Fitting a nanobody to an Acinetobacter AHH domain

This site on an AHH domain-containing protein from Acinetobacter is largely helical, with leucine, isoleucine and valine set among glutamates and glutamines. A binder has to cover the greasy side chains without leaving their polar neighbors buried and unpartnered.

Target sequence: MVWIDPFGLTCKSWLAKALDAGHTIPSDMTRPHGHHIVFKGKFEKTAYAPYVNKSKSILKKYGIDPVNDPANLMIANNGQGVHTVENAKKVSVELTKADREISSAVKCEQITVAQSKVLMRAELQIIGQKFLEVIDNGFVA

Starting nanobody: QVQLVESGGGLVQAGGSLRLSCAASGFTFSILIMAWYRQAPGKEREWVAAIRTYIGSTKYADSVKGRFTISRDNAKNTVYLQMNSLKPEDTAVYYCYVLDLNEYWGQGTQVTVSA

Predicted starting complex, target first:
Amino acid sequence: MVWIDPFGLTCKSWLAKALDAGHTIPSDMTRPHGHHIVFKGKFEKTAYAPYVNKSKSILKKYGIDPVNDPANLMIANNGQGVHTVENAKKVSVELTKADREISSAVKCEQITVAQSKVLMRAELQIIGQKFLEVIDNGFVA
Amino acid sequence: QVQLVESGGGLVQAGGSLRLSCAASGFTFSILIMAWYRQAPGKEREWVAAIRTYIGSTKYADSVKGRFTISRDNAKNTVYLQMNSLKPEDTAVYYCYVLDLNEYWGQGTQVTVSA
Repeated sequence: MVWIDPFGLTCKSWLAKALDAGHTIPSDMTRPHGHHIVFKGKFEKTAYAPYVNKSKSILKKYGIDPVNDPANLMIANNGQGVHTVENAKKVSVELTKADREISSAVKCEQITVAQSKVLMRAELQIIGQKFLEVIDNGFVA
Repeated sequence: QVQLVESGGGLVQAGGSLRLSCAASGFTFSILIMAWYRQAPGKEREWVAAIRTYIGSTKYADSVKGRFTISRDNAKNTVYLQMNSLKPEDTAVYYCYVLDLNEYWGQGTQVTVSA
């Protein structure tokens, strides 16, 4: 039995989880927080729903838990304009394209199922960087 | 054992060109992605360009589109980054990245673009 941290570090913040996954806080970032590339929670409803739910189903197909998996995290400035329907749509479009390309490669035996899971994790980080402006580096474990 | 050997970095004036190389060897699994990342002082590492070897396509960050070209020599298992019209903002350590079932990173090569 390993030591249990008396401060309850088992309930780490999203920022702490992103740091554990190898992300770094840029020296010029003033309000860093852990950001979900595919949005979670309340964004599964309303105008976001078609895009967020499609994106979540794709992540789950590749074994990526949209809430807890570090592959769906980046460090971003805590600010306005990140959680828009347009950004959710852009992420959904890119994930759908990646899913189609990767699924075709698995079906045509160009890659294995194991390779497809690793690949989708890498693609998700690239997608996050493309559309979340202040977020760079997606070191995918 | 897996090795990534980077070369081609250096000092160049704005508007100039450099060609980075990364020789990759020792992989037992199929390479899925070969890519370049960069990290400027005080900034996070950012993706620059990638070849998706599993579908034969390339992708670029918006900041380098039209100026940088990623290419691959399949016979030598080497990936290149041709960097044209360089700007001081391109100053960074450039890292080679290769994905098979694991991620591999090069040691980095410095690119410095003077005004």

Numbering runs sequentially along each chain rather than by an antibody scheme. All structures here are models, and every verdict on binding is a prediction drawn from the modeled interface, not a measurement.

At the outset, the nanobody's L32, I33, Y54 and L99 gather around target L119, and its R52 forms a salt bridge with target E123. Framework residues reach the target's P26–D28 loop, I126 and Q129. Each trial makes replacements in the working design, the best so far, and is compared with it.

Trial 1. Y54→F/I55→L/E103→H scores below the starting design. Binder Y54 had packed on target I102 and L119 and hydrogen-bonded to E123, while I55 lay against target E101. Losing the tyrosine hydroxyl may matter, but the variant has no reliable pose, and the replacements cannot be judged separately.

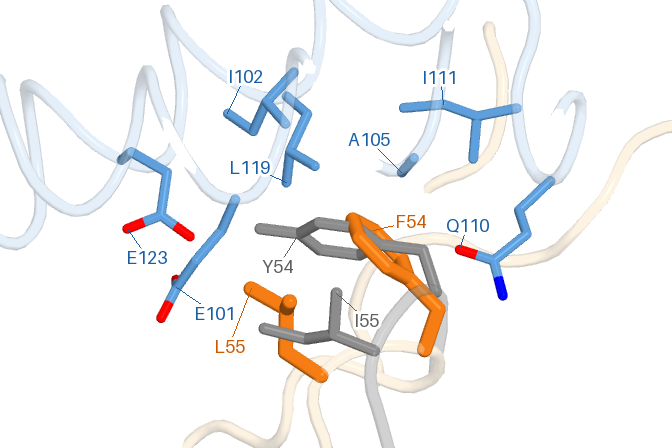
Y54→F and I55→L near target E101, I102, L119 and E123, with old side chains gray, new ones orange and target residues blue. Here and below, any dashes link polar atoms that lie close in one sampled model; a bond that most other predictions lack is treated as absent in the text.

Trial 2. R52→Y is expected to help and becomes the working design. This CDR2 position trades its salt bridge with target E123 for a hydrogen bond, while still packing against it. A rigid ring may serve the glutamate without the cost of immobilizing an arginine. Binder Y54 also leaves target I102, and its backbone bonds to Q110.

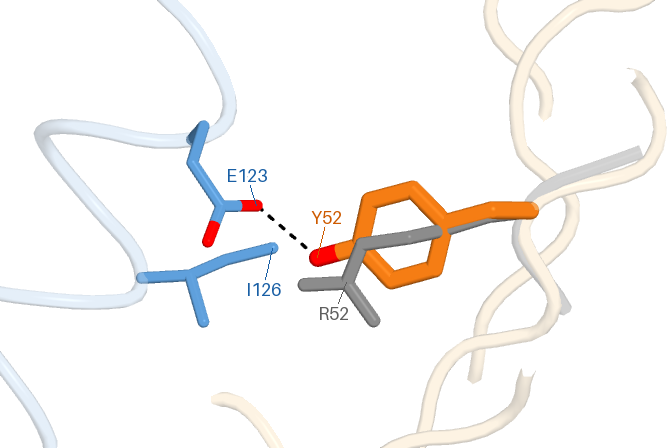
R52→Y beside target E123 and I126.

Trial 3. S30→K/Y54→V/L101→F scores above the working design and is carried forward. In CDR1, where serine only grazed target Q115, lysine hydrogen-bonds to the backbone of Q110. In CDR3, F101 extends the contact with target Q115 to A114 and V118. V54 lies on Q110 and I111 but gives up A105 and L119. The gains plausibly outweigh that loss, though no replacement is isolated.

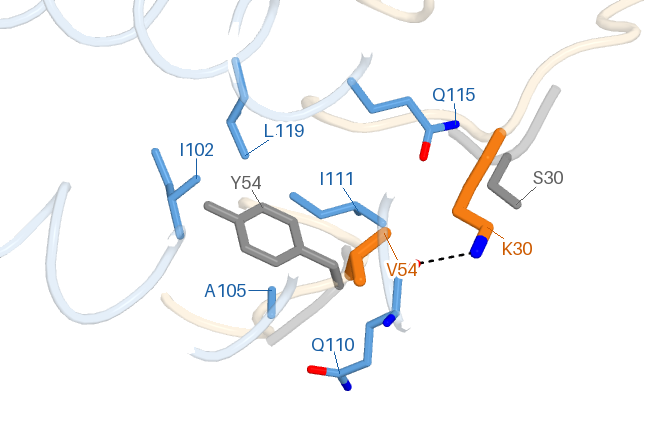
Y54→V and S30→K near target A105, Q110, I111, Q115 and L119.

Trial 4. L32→V is expected to hurt badly. The leucine had packed on target Q115 and L119, and with valine the model finds no dependable pose. In this background, the shorter side chain may leave the hydrophobic patch underfilled.

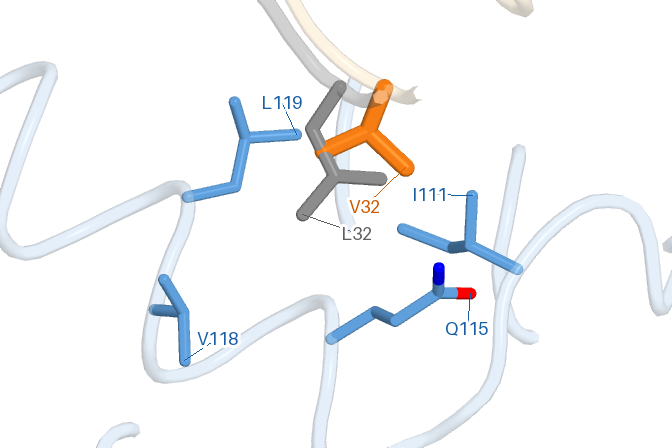
L32→V beside target I111, Q115, V118 and L119.

Trial 5. K30→Y/Y52→H/D100→F/F101→R scores far below the working design, with no convincing placement. It alters the binder's partners for target Q110 and E123 and puts a charge where F101 covered A114 and V118. Any of these could be responsible.

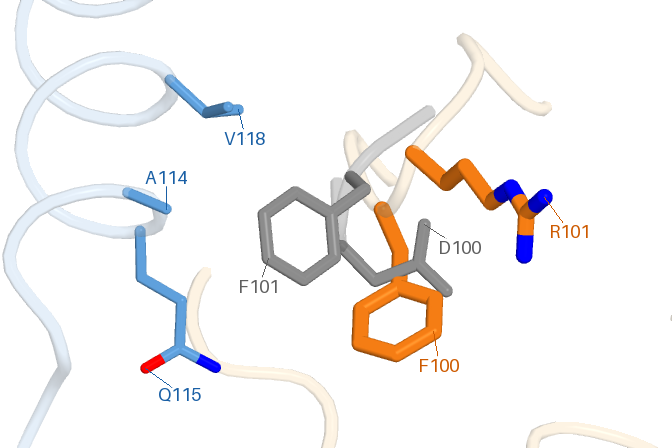
F101→R and D100→F near target A114, Q115 and V118, with the variant laid onto the earlier pose.

Trial 6. With K30→L/L32→V/I33→Q, the design is expected to suffer heavily. Leucine cannot make the lysine's hydrogen bond to the target Q110 backbone. V32 keeps Q115 but loses L119, which Q33 only brushes. CDR1 thus appears to loosen its polar and hydrophobic holds together.

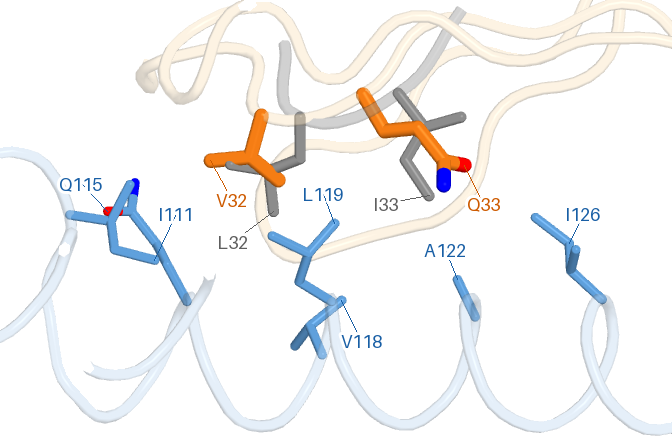
L32→V and I33→Q near target Q115, L119, A122 and I126.

Trial 7. L32→F/Y52→K/V54→Y/F101→M scores far lower, and the nanobody shifts on the target. K52 forms salt bridges with target E101 and E123, and F32 packs on V118 and L119. However, Y54 scarcely reaches Q110 and I111, and M101 leaves the helix for target H23. The new charge pairs apparently do not compensate for the rearrangement.

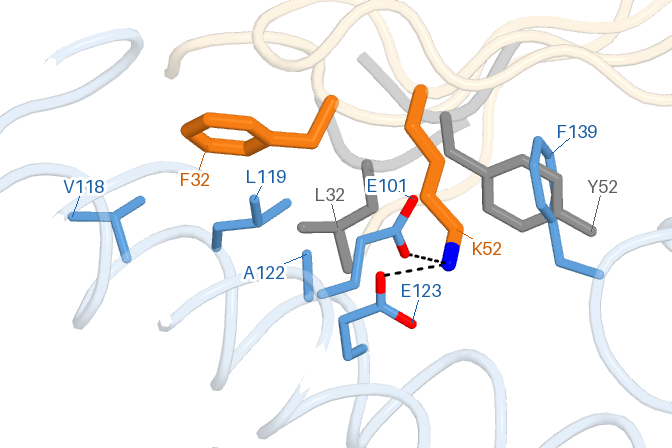
L32→F and Y52→K near target E101, V118, L119 and E123, with the old binder laid onto the new pose.

Trial 8. L32→V/I33→Q/V54→Y/F101→V is expected to help, and this becomes the working design. The restored Y54 spans target A105, Q110, I111 and L119. V32 settles on I111 and Q115, Q33 packs on L119, and V101 keeps only Q115. The backbone of binder K30 gains a hydrogen bond to Q115, and framework E44 moves from target P26 to H23 and T24. V32 fared poorly in trials 4 and 6, so its setting evidently matters: perhaps a smaller residue suffices when Y54 helps cover L119.

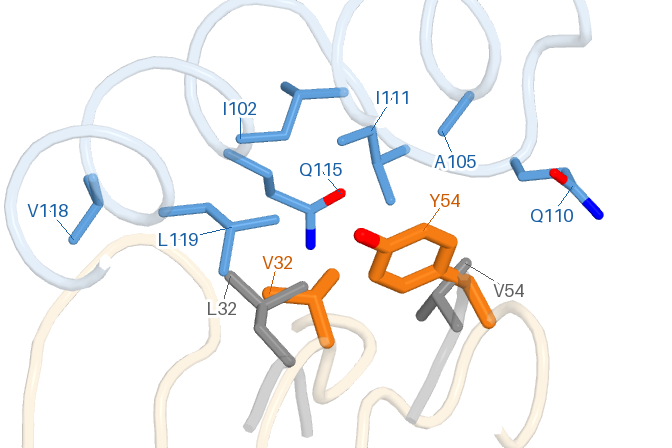
V54→Y and L32→V among target A105, Q110, I111, Q115 and L119.

Trial 9. K59→Y scores far below the working design and leaves the pose uncertain. By now this CDR2 lysine forms a salt bridge with target E123, which neutral tyrosine cannot preserve. As the only replacement, it suggests that the pairing is important.

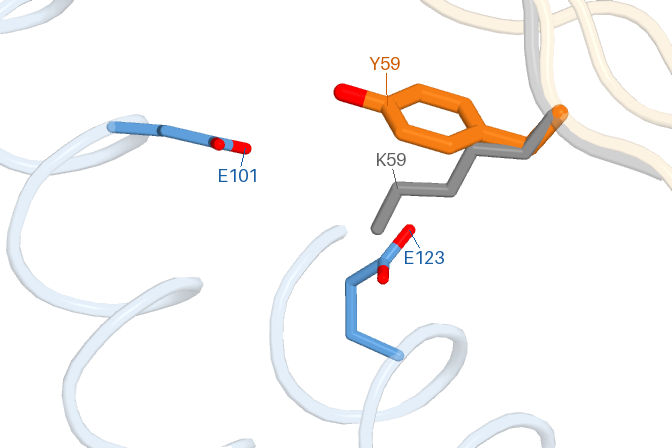
K59→Y near target E101 and E123, with the variant laid onto the earlier pose.

Trial 10. K59→R/D100→L/V101→L is expected to hurt severely, and no trustworthy pose emerges. Arginine retains the charge that paired with target E123, but with a different shape. Binder D100 had only skimmed target Q115, so its former contacts say little about whether it shares the blame.

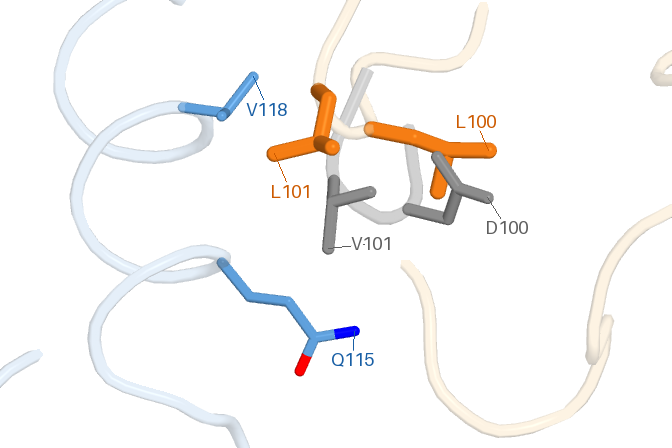
V101→L and D100→L near target Q115 and V118, with the variant laid onto the earlier pose.

Trial 11. For K30→E/Y52→R/I55→V, the result is far below the working design, without a settled pose. Glutamate cannot donate the hydrogen bond that K30 gave the target Q110 backbone, and the ring against L119 and E123 is gone. Arginine was workable at binder position 52 initially, so it need not be the sole cause.

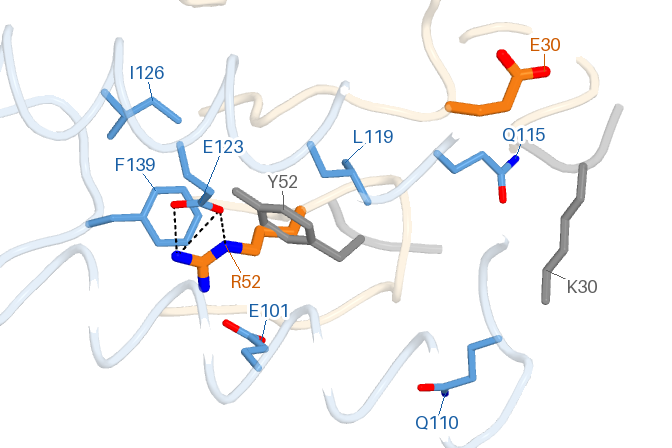
Y52→R and K30→E near target Q110, Q115, L119 and E123.

Trial 12. Y52→L is expected to do serious harm, and the model cannot place the variant with confidence. Tyrosine had packed on target L119 and E123 while hydrogen-bonding to the latter. Leucine is shorter and has no donor, suggesting that hydrophobicity alone is insufficient here.

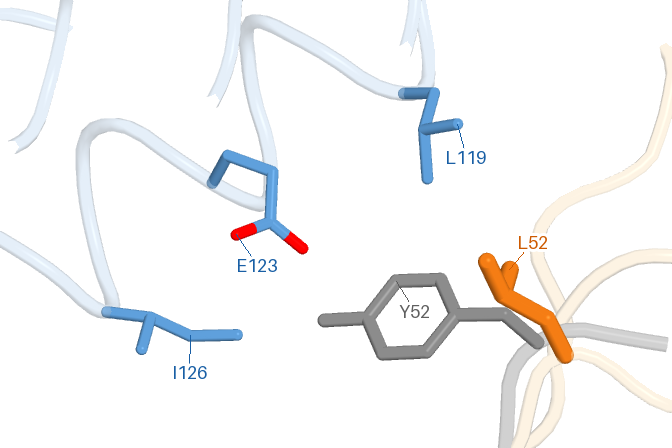
Y52→L beside target L119, E123 and I126, with the variant laid onto the earlier pose.

Trial 13. K30→P/V32→L/Y54→F scores far lower. Proline loses the hydrogen bonds to target Q110 and Q115, consistent with its lack of an amine or backbone NH. L32 swaps target I111 for V118, and F54 retains I111 and a backbone bond to Q110 but leaves A105 and L119. Binder Q33 also slips off L119, thinning the cover over that leucine.

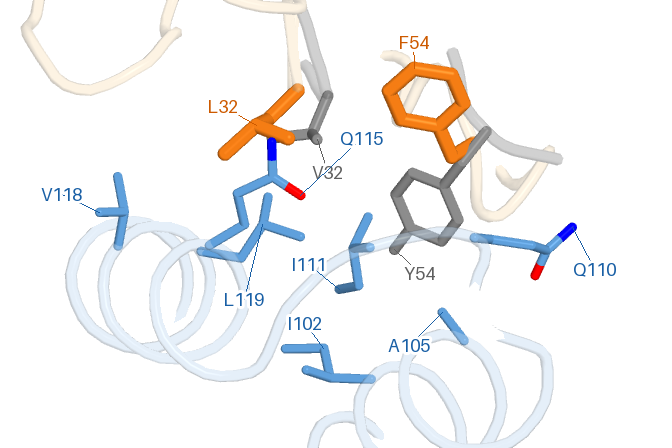
Y54→F and V32→L near target A105, Q110, I111, V118 and L119.

Trial 14. Q33→L/Y52→L/K59→H/L99→I is expected to hurt greatly. L33 still packs on target L119, and I99 on V118 and L119. Target E123, however, loses both the tyrosine's hydrogen bond and the lysine's salt bridge. That is the likeliest cause, given trials 9 and 12.

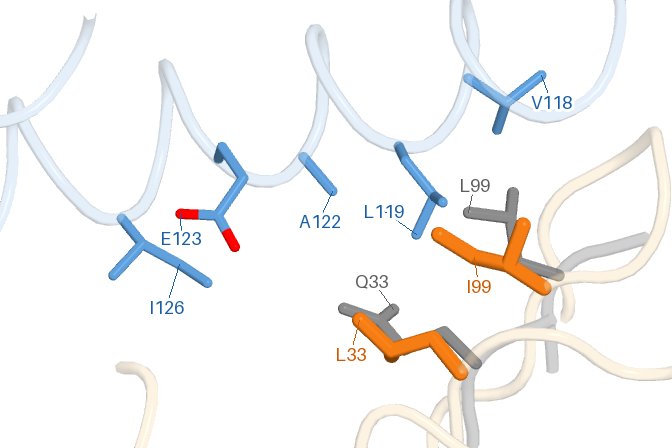
L99→I and Q33→L near target V118, L119 and A122.

Trial 15. Y52→F/I55→Y/D100→N falls far below the working design and yields no firm pose. Phenylalanine keeps the ring but lacks the hydroxyl that bonded to target E123. This fits a need for a donor, although added bulk at binder position 55, previously without a steady contact, could also interfere.

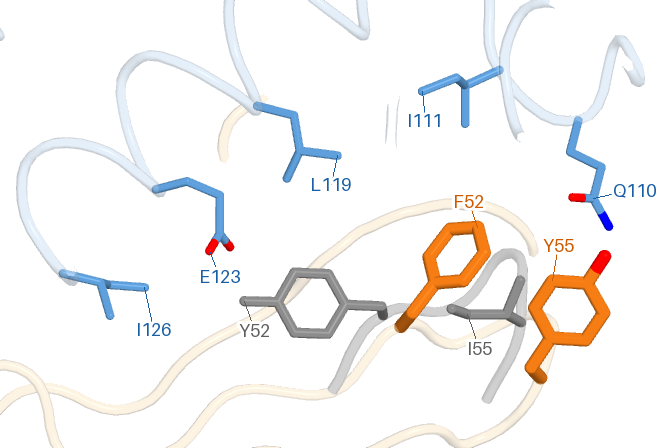
Y52→F and I55→Y near target I111, L119 and E123, with the variant laid onto the earlier pose.

Trial 16. F29→N/V32→L/Q33→I scores below the working design. The original L32 and I33 both pack on target L119, but V32's contact with I111 goes, as do the binder K30 backbone bond to Q115 and framework E44's hold on H23 and T24. Binder position 29 has no steady target contact either way, though losing its ring might reshape CDR1.

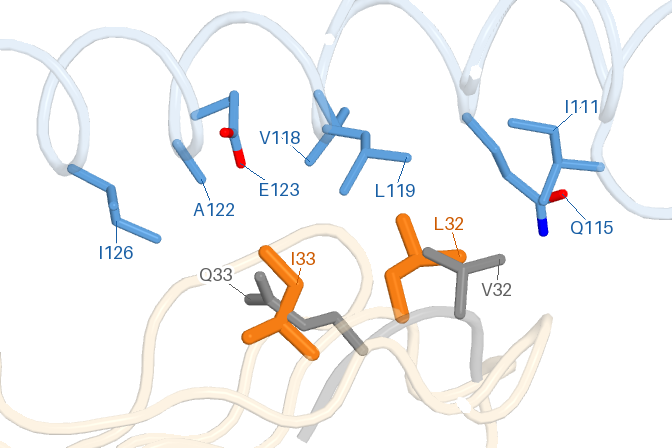
V32→L and Q33→I near target I111, Q115 and L119.

Trial 17. K59→N/Y97→I/L99→M/N102→K is expected to hurt substantially, with no reliable placement. Asparagine cannot keep the salt bridge to target E123, and methionine replaces the leucine that packed on V118 and L119. Binder positions 97 and 102 were only marginally in contact, and their effects remain unknown.

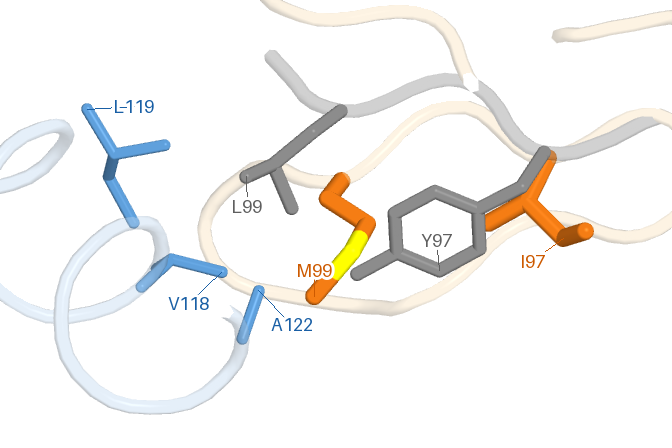
L99→M and Y97→I near target V118, L119 and A122, with the variant laid onto the earlier pose.

Trial 18. V101→L scores about level with the working design and is not kept. Leucine adds target A114 to the contact with Q115, while framework E44 loses its bond to the T24 backbone. This position seems to tolerate either size, so the drop in trial 10 probably involves the other replacements.

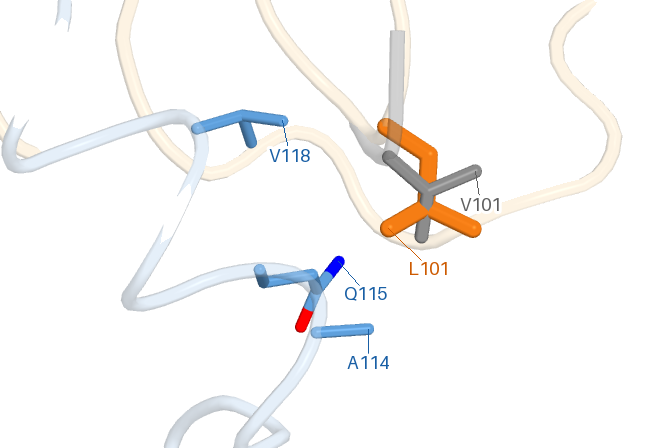
V101→L beside target A114, Q115 and V118.

The best design overall comes from trial 8 and carries S30→K/L32→V/I33→Q/R52→Y/L101→V. It scores far above the start, although its predicted interface is only moderately confident.

Final nanobody: QVQLVESGGGLVQAGGSLRLSCAASGFTFKIVQMAWYRQAPGKEREWVAAIYTYIGSTKYADSVKGRFTISRDNAKNTVYLQMNSLKPEDTAVYYCYVLDVNEYWGQGTQVTVSA

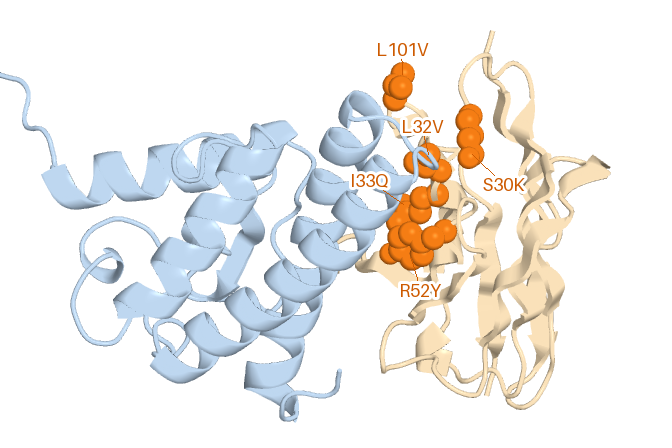
The final complex, with the target pale blue, the binder pale orange and side chains that differ from the start as orange spheres.

The predictions favor a binder that covers target L119 while satisfying nearby E123. The clearest evidence is for tyrosine at binder position 52, offering a ring and a donor, and lysine at 59, offering a positive charge. Replacing either with a side chain that cannot keep its bond to E123 is best avoided.

Around the target's Q110, I111 and Q115, the models favor lysine at binder position 30 for hydrogen bonding, a broad tyrosine at 54, and compact V32 alongside Q33. These preferences emerge in combination, and V32 should not be assumed to work by itself. Binder L99 supplies hydrophobic cover for target V118 and L119, and position 101 accepts valine or leucine. The framework, never varied, adds contacts with the target's H23–D28 loop and I126. Elsewhere, the predictions give little reason to add bulk or charge at the expense of the existing hydrogen bonds and packing.